# Reviewing a minibinder against a Saccharibacillus NYN domain

The site on this NYN domain-containing protein from Saccharibacillus poses a mixed chemical problem. Aromatic and aliphatic side chains lie among acidic and polar groups, with a basic loop alongside, so a binder must cover greasy surface without stranding charges or hydrogen-bonding partners.

Every structure and outcome here reflects a prediction model's view of the interface, not a laboratory measurement.

Target sequence: MHYWQIRKYPPLEKGKKPRKKIRTWTSIVDIGNFYYGSLFTEEEYLEIEDKYVEAVNSYLKFLGIDRLELMFLGSDQKTFIEHSQKYPKCYTEEIIEFYYELHGDAFVAGDCIEHAVRLSLREDVSCQMRKERLLFVNCTYDLYMDIGSNQEDRGVIEKIRQSGLYADLWDHECQTNLWEPPKG

The starting minibinder has 92 residues and meets the site mainly through its fourth helix, first strand and C-terminal tail.

Starting sequence: MAKLKFRLAGKTFIITLTDEDIERILKAIKDFTEGRAIYSDFVSIFEAAMHDSVSEEVLELLKKNRNSKSVQFDLIRFLSRVERLEDRYAIE

Predicted starting complex, target first:
């Protein structure tokens, strides 16, 4: 099992410490701010978010997966309500209904996989999306997404890069141990 | 120095980490994964590395939810993000 870090940001220049502040938006809550003299809009957010959704869809197609398990589900309902009121284009009736129907550990298929990915990227929910020993999808903070697969996946990664996202192999020993699913 | 979002048990916190904090966290994770430290769970790793860097509210929340699998996953996400700070831009 190895993992790819998927992100909208170009790689950092080589250095031993974090660089200065990010000069671009990093989260749905940045909608309405200005970046390089331009207003950041819901449409611009969704354009990038859609690339992450398609990255997951590409892995599902590659691996022949039609449903995922949502593990370790956590939710911040106050945050969801605030987001859904502030960003009406991002929060359709379908994703709102999905949020309120989502309980405990669950299986998601079809459009519900997309909804789970979007809510995770927006930090409304936290979970590991997985198919037993085939695929793990972990959305971390700030539009970083880690995808782990047990198959040779460079072809899928090339498609993801062609969409405009960046992908680096992430195979740190400590990181690998942290991401392994709890034995159950 | 890094300011990071940190979700724990359905709440979002901001944590400021010094370079020394980051080094302690990385060492604790490495010692755990290499079998040099006796930690029972990720809560223990976090407490050992972070107790001076987080609020009492965070510490109380960890104590109340020590056996929660979603809290363990919250900590895995945060620790994993700290491991990659050299590869990420600082926020704020």
């Amino acid at each position: 099992m190895h993992y790819w870090q998927i992100r909208k940001y170009p790689p950092l220049e080589k250095g031993k410490k974090p660089r200065k502040k990010i000069r671009t938006w990093t989260s749905i809550v940045d909608i309405g701010n200005f970046y390089y003299g331009s207003l950041f809009t819901e449409e611009e957010y969704l354009e990038i978010e859609d690339k992450y959704v398609e990255a997951v869809n590409s892995y599902l197609k590659f691996l022949g997966i039609d449903r995922l398990e949502l593990m370790f589900l956590g939710s911040d309902q106050k945050t969801f309500i605030e987001h859904s009121q502030k960003y009406p284009k991002c929060y359709t009736e379908e994703i709102i209904e999905f949020y309120y129907e989502l309980h405990g550990d669950a299986f998601v298929a079809g459009d519900c996989i997309e909804h789970a990915v979007r809510l995770s990227l927006r930090e409304d929910v936290s979970c590991q999306m997985r198919k037993e020993r085939l695929l793990f999808v972990n959305c971390t903070y700030d539009l970083y997404m880690d995808i782990g697969s047990n198959q040779e996946d460079r072809g899928v990664i090339e498609k993801i890069r062609q969409s405009g996202l960046y992908a680096d192999l992430w195979d740190h020993e400590c990181q690998t141990n942290l991401w392994e699913p709890p034995k159950g | 120095m890094a300011k990071l979002k940190f979700r724990l048990a359905g709440k979002t916190f901001i944590i400021t980490l010094t370079d020394e904090d980051i080094e302690r966290i990385l060492k604790a994770i490495k010692d755990f994964t290499e079998g040099r430290a006796i930690y029972s769970d990720f809560v223990s790793i976090f407490e050992a590395a972070m107790h001076d860097s987080v609020s009492e509210e965070v510490l109380e929340l960890l104590k109340k939810n020590r056996n929660s699998k979603s809290v363990q996953f919250d900590l895995i996400r945060f620790l994993s993000r700290v491991e990659r700070l050299e590869d990420r831009y600082a926020i704020e």

## The tail and the fourth helix

Round 1 changes alanine 90 to glutamate in the tail. Following this substitution, predicted binding is about the same. Glu90 keeps the backbone hydrogen bond to target Ile22, adds one to target Lys20 and rests against target Lys21. Binder Glu92 loses its bond to that last lysine, so the gains may be offset.

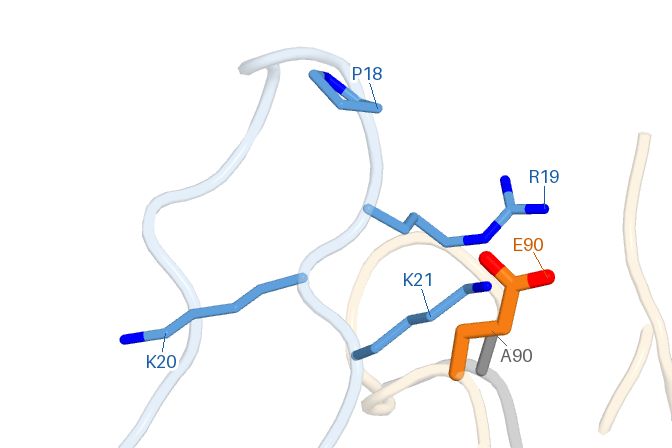
Alanine 90 to glutamate, with the old side chain gray, the new one orange and target residues, including Lys20 and Lys21, blue. Only one of the repeated predictions is pictured each time, with dashes for its possible hydrogen bonds; a bond that most other predictions lack is treated as absent in the text.

Round 2 pairs phenylalanine 6 to leucine, in the first strand, with serine 80 to isoleucine, in the fourth helix. Computed affinity is on par with the best design so far. Either residue at position 6 only grazes target Tyr141, while position 80 trades the target's Trp179 for its Trp170 and Leu178. The starting design stays.

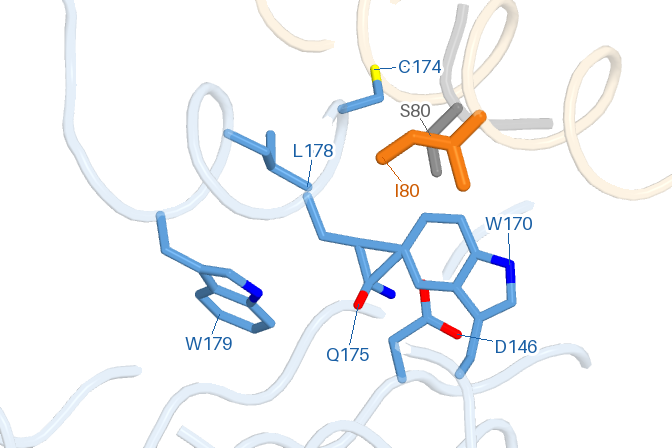
Serine 80 to isoleucine, near target Trp170, Leu178 and Trp179.

Round 3 takes arginine 88 to isoleucine at the end of the fourth helix. The predicted change in binding is an increase. Arginine hydrogen-bonds to the target's Thr140 and touches its Tyr144, whereas isoleucine settles against its Tyr9 and Thr26. A compact hydrophobic group plausibly suits that ring and methyl-bearing side chain. Ile88 is carried forward.

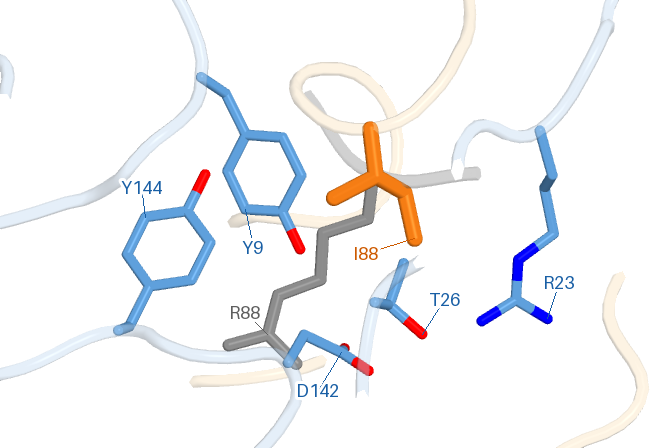
Arginine 88 to isoleucine, with the old binder overlaid on the new pose, near target Tyr9, Thr26 and Tyr144.

Round 4 changes arginine 77 to lysine, midway along that helix. This variant is expected to bind better. Lysine retains the charge and the contact with target Tyr141, turns a touch on target Ser126 into a hydrogen bond, and reaches target Trp179. Its smaller charged tip may fit more easily here. Lys77 is kept.

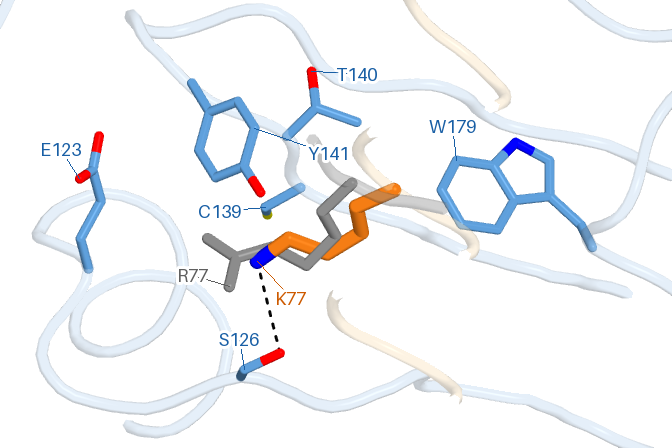
Arginine 77 to lysine, among target Ser126, Tyr141 and Trp179.

## Around the target's tyrosines and aspartates

Round 5 takes phenylalanine 6 to arginine. The model suggests that this greatly hinders recognition. Arg6 meets target Tyr141 and forms a salt bridge with target Asp142, but the binder moves and its Lys5 loses salt bridges to target Glu123 and Asp142. The new charge may compete with its neighbor.

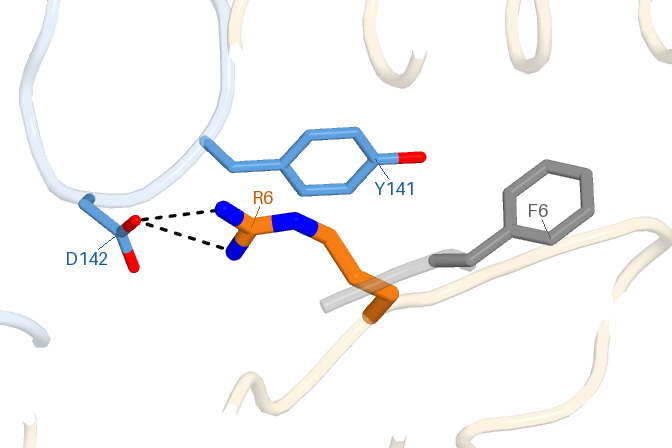
Phenylalanine 6 to arginine, beside target Tyr141 and Asp142.

Round 6 changes arginine 84 to proline in the fourth helix. Relative to the best design so far, modelled binding deteriorates sharply. Contact moves from target Trp170 to target His172, the binder repositions, and its Arg81 loses target Tyr141 and Asp142. Proline lacks a backbone amide hydrogen and probably distorts the helix.

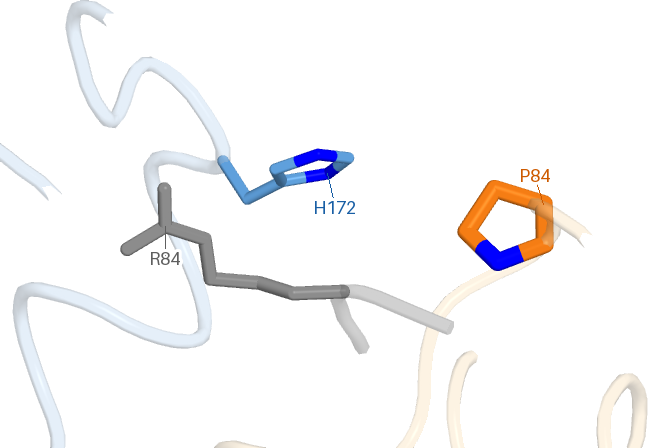
Arginine 84 to proline, with the old binder overlaid on the new pose, near target His172.

Round 7 tries arginine 84 to glutamate. Following this substitution, the complex shows severely impaired predicted binding. Glu84 gives up target Trp170 and only brushes the target's Gln5 and Tyr144, while binder Ile88 and Tyr89 lose contacts in an altered pose. Repulsion from nearby target Asp146 and Asp168 is a plausible cause.

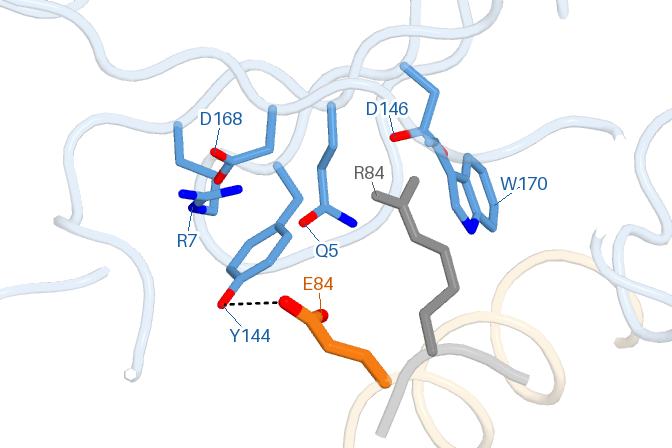
Arginine 84 to glutamate, near target Tyr144, Asp146, Asp168 and Trp170.

## The first strand and the helix's central face

Round 8 takes lysine 3 to methionine in the first strand. In silico, affinity declines. Lys3 only skims target Arg19, and methionine finds no lasting partner. Binder Ile88 and Tyr89 lose contacts with the target's Arg19, Tyr9 and Pro10, though nothing at position 3 explains why.

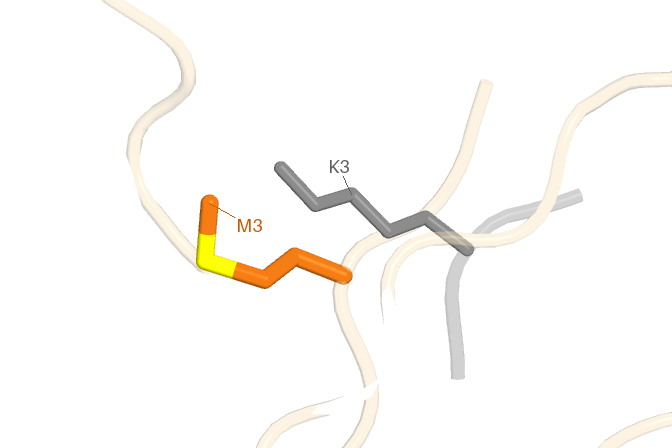
Lysine 3 to methionine, with no target residue close enough to draw.

Round 9 changes phenylalanine 73 to isoleucine in the fourth helix. The predicted effect on binding is a large decrease. The ring spans the target's Phe72, Cys127, Gln128 and Trp179, of which isoleucine reaches only the first. The binder shifts, and its Phe42 and Ile76 lose target Leu178 and Trp179, respectively. A shorter, branched side chain apparently cannot replace the broad ring.

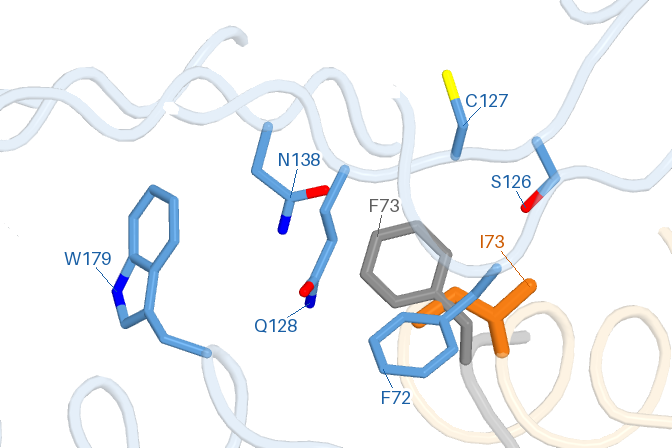
Phenylalanine 73 to isoleucine, among target Phe72, Cys127, Gln128 and Trp179.

Round 10 combines arginine 7 to leucine, in the first strand, with isoleucine 76 to glutamine, in the fourth helix. The upshot is a variant predicted to bind better. Leu7 keeps the backbone hydrogen bond to target Tyr141 but now lies against the target's Gly74, Ser75 and Asp76. Gln76 of the binder touches target Leu178 and Trp179, as isoleucine does.

In the adjusted pose, binder Thr12 hydrogen-bonds to target Asp76 and Thr79, while binder Lys5 loses its salt bridges. The new foothold may outweigh that loss, but neither substitution can be credited alone. Both are carried forward.

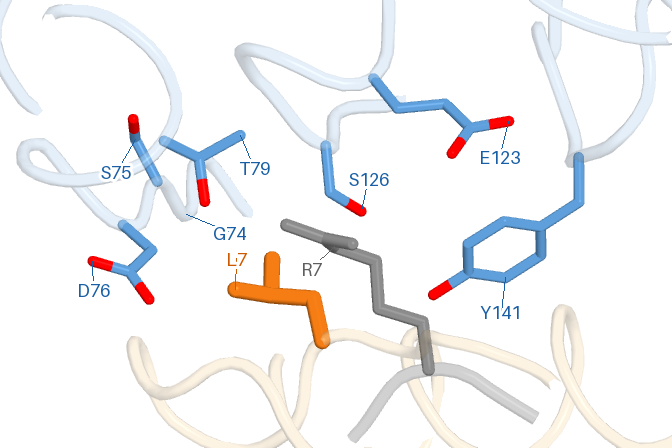
Arginine 7 to leucine, near target Gly74, Ser75, Asp76 and Tyr141.

Round 11 takes phenylalanine 78 to arginine in the fourth helix. The model suggests that this strongly hinders recognition. Phe78 hardly reaches target Tyr141, yet the variant cannot be placed reliably on the target. The ring may support the binder's own fold, though there are no new contacts to interpret.

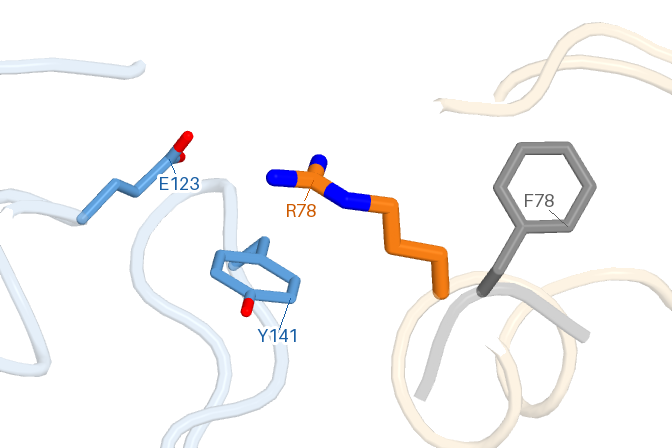
Phenylalanine 78 to arginine, with target Glu123 and Tyr141.

Round 12 joins leucine 79 to arginine, in the fourth helix, with isoleucine 91 to glutamate, in the tail. Against the best design so far, computed binding deteriorates greatly. Neither original residue has a steady target partner, nor does Glu91. Arg79 reaches target Gln175, while binder Phe73, Gln76 and Lys77 all lose target Trp179. This round cannot apportion the damage.

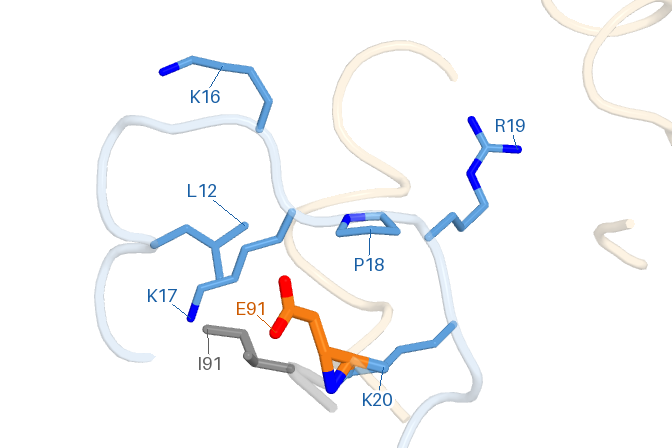
Isoleucine 91 to glutamate, near target Lys17, Arg19 and Lys20.

## Along the helix and its flanking loops

Round 13 changes arginine 84 to histidine. Following this substitution, modelled binding is essentially unchanged. In the current pose, arginine hydrogen-bonds to target Thr140, lies against target Tyr144 and pairs with target Asp146. Histidine keeps the tyrosine contact and hydrogen-bonds to target Asp142, suggesting that the salt bridge is dispensable. Arg84 stays.

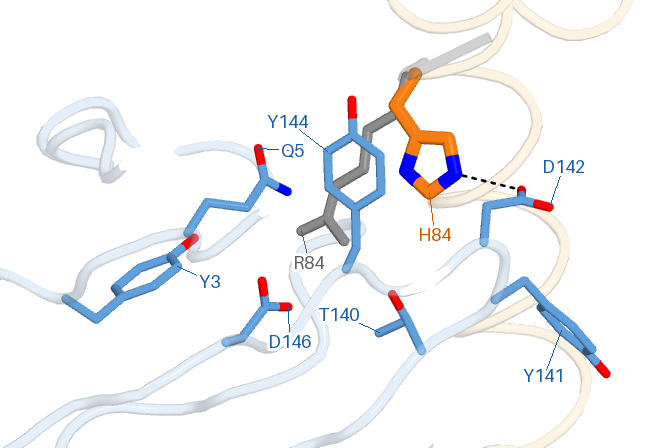
Arginine 84 to histidine, among target Thr140, Asp142, Tyr144 and Asp146.

Round 14 takes tyrosine 39 to glutamate in a binder loop. In silico, affinity is level with the best design so far. Neither side chain holds a contact with the target, which probably explains the indifference. Tyr39 stays.

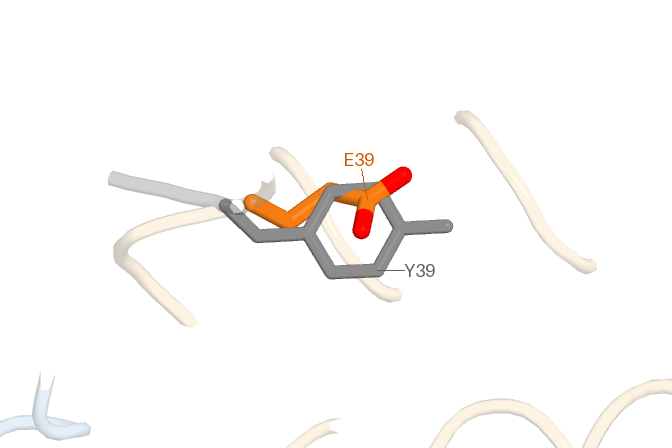
Tyrosine 39 to glutamate, with no target residue near enough to show.

Round 15 pairs lysine 69 to proline with serine 70 to alanine, early in the fourth helix. This variant is expected to bind about as well. Pro69 preserves contact with target Phe72, and Ala70 meets that ring more fully than serine does. Helix beginnings often tolerate proline. The same Trp179 contacts on the target disappear as in round 12, so their loss alone seems insufficient to explain that result. Neither substitution is kept.

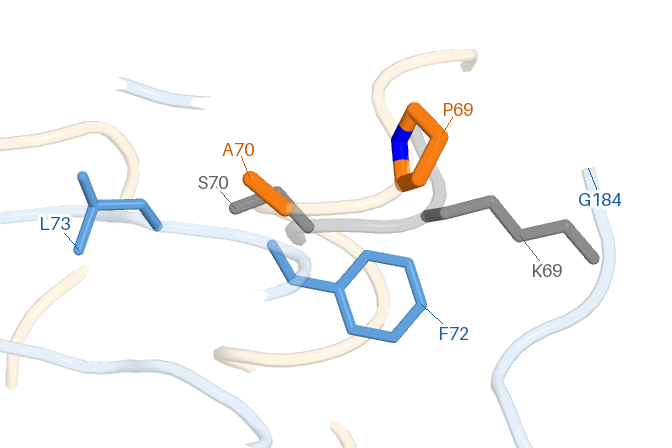
Lysine 69 to proline and serine 70 to alanine, beside target Phe72 and Leu73.

Round 16 changes phenylalanine 73 to tyrosine. The model suggests little effect on recognition. The ring still covers the target's Phe72, Cys127, Gln128 and Asn138, though no longer its Trp179. New hydrogen bonds to target Asn138 and the backbone of target Cys127 may only repay the cost of removing water from the hydroxyl. Phe73 stays.

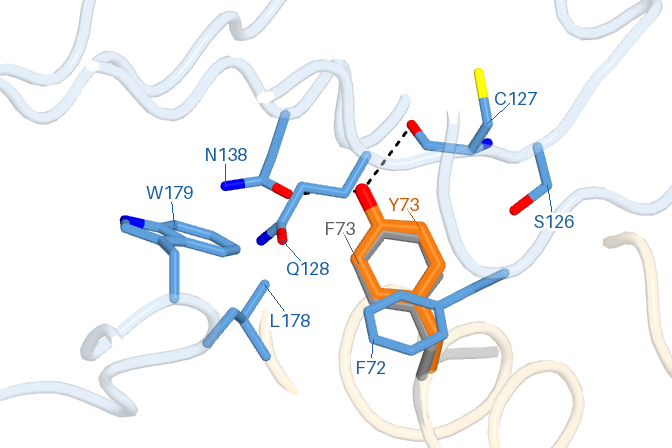
Phenylalanine 73 to tyrosine, among target Phe72, Cys127, Asn138 and Trp179.

Round 17 tests isoleucine 91 to glutamate alone. Relative to the best design so far, predicted binding deteriorates. Where isoleucine has no steady partner, glutamate touches target Lys20 without a salt bridge, and binder Lys77 loses target Trp179. These contacts offer no clear explanation. The larger drop in round 12 suggests that Arg79 adds harm there.

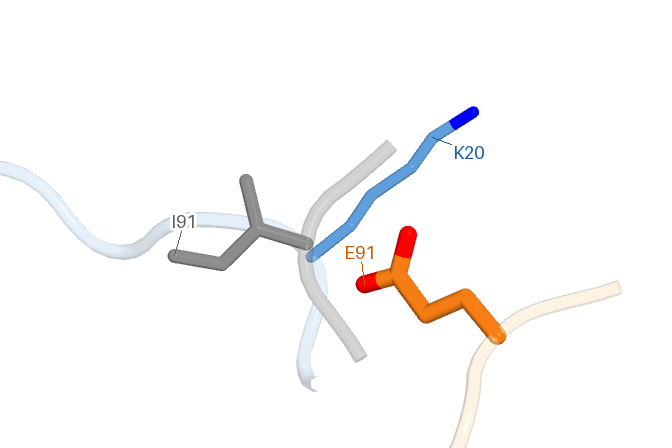
Isoleucine 91 to glutamate, with the old binder overlaid on the new pose, beside target Lys20.

## The whole interface

The best design overall comes from round 10 and carries Leu7, Gln76, Lys77 and Ile88. It is predicted to bind far better than the start, with a confidently modelled interface.

Final sequence: MAKLKFLLAGKTFIITLTDEDIERILKAIKDFTEGRAIYSDFVSIFEAAMHDSVSEEVLELLKKNRNSKSVQFDLQKFLSRVERLEDIYAIE

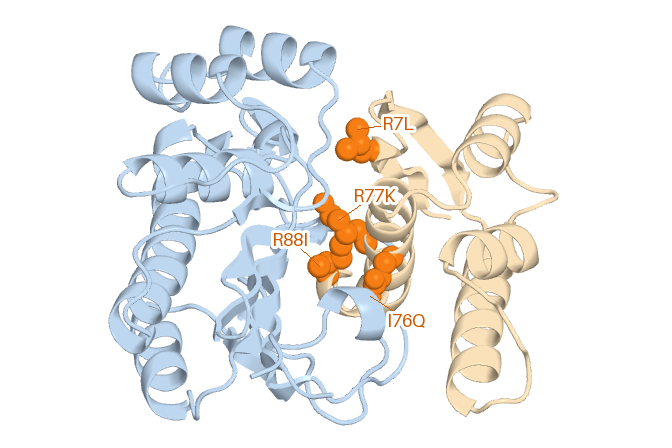
The final complex, with the target pale blue, the binder pale orange and side chains that differ from the start as orange spheres.

The predictions favor an interface carried by the binder's fourth helix. Position 73 suits an aromatic ring, either phenylalanine or tyrosine. Lysine is preferred to arginine at 77, between target Ser126, Tyr141 and Trp179. Position 84 suits a hydrogen-bond donor, arginine or histidine, near the target's aspartates, and 88 favors hydrophobic isoleucine against target Tyr9. Binder Leu7 and Gln76 are favored as a pair, with the strands reaching the target's loop around Ser75.

The predictions disfavor isoleucine at binder position 73, proline or glutamate at 84, arginine at 6, 78 and probably 79, methionine at 3 and glutamate at 91. Several of these positions hardly meet the target, so sparse contact is a poor guide to which residues can safely change.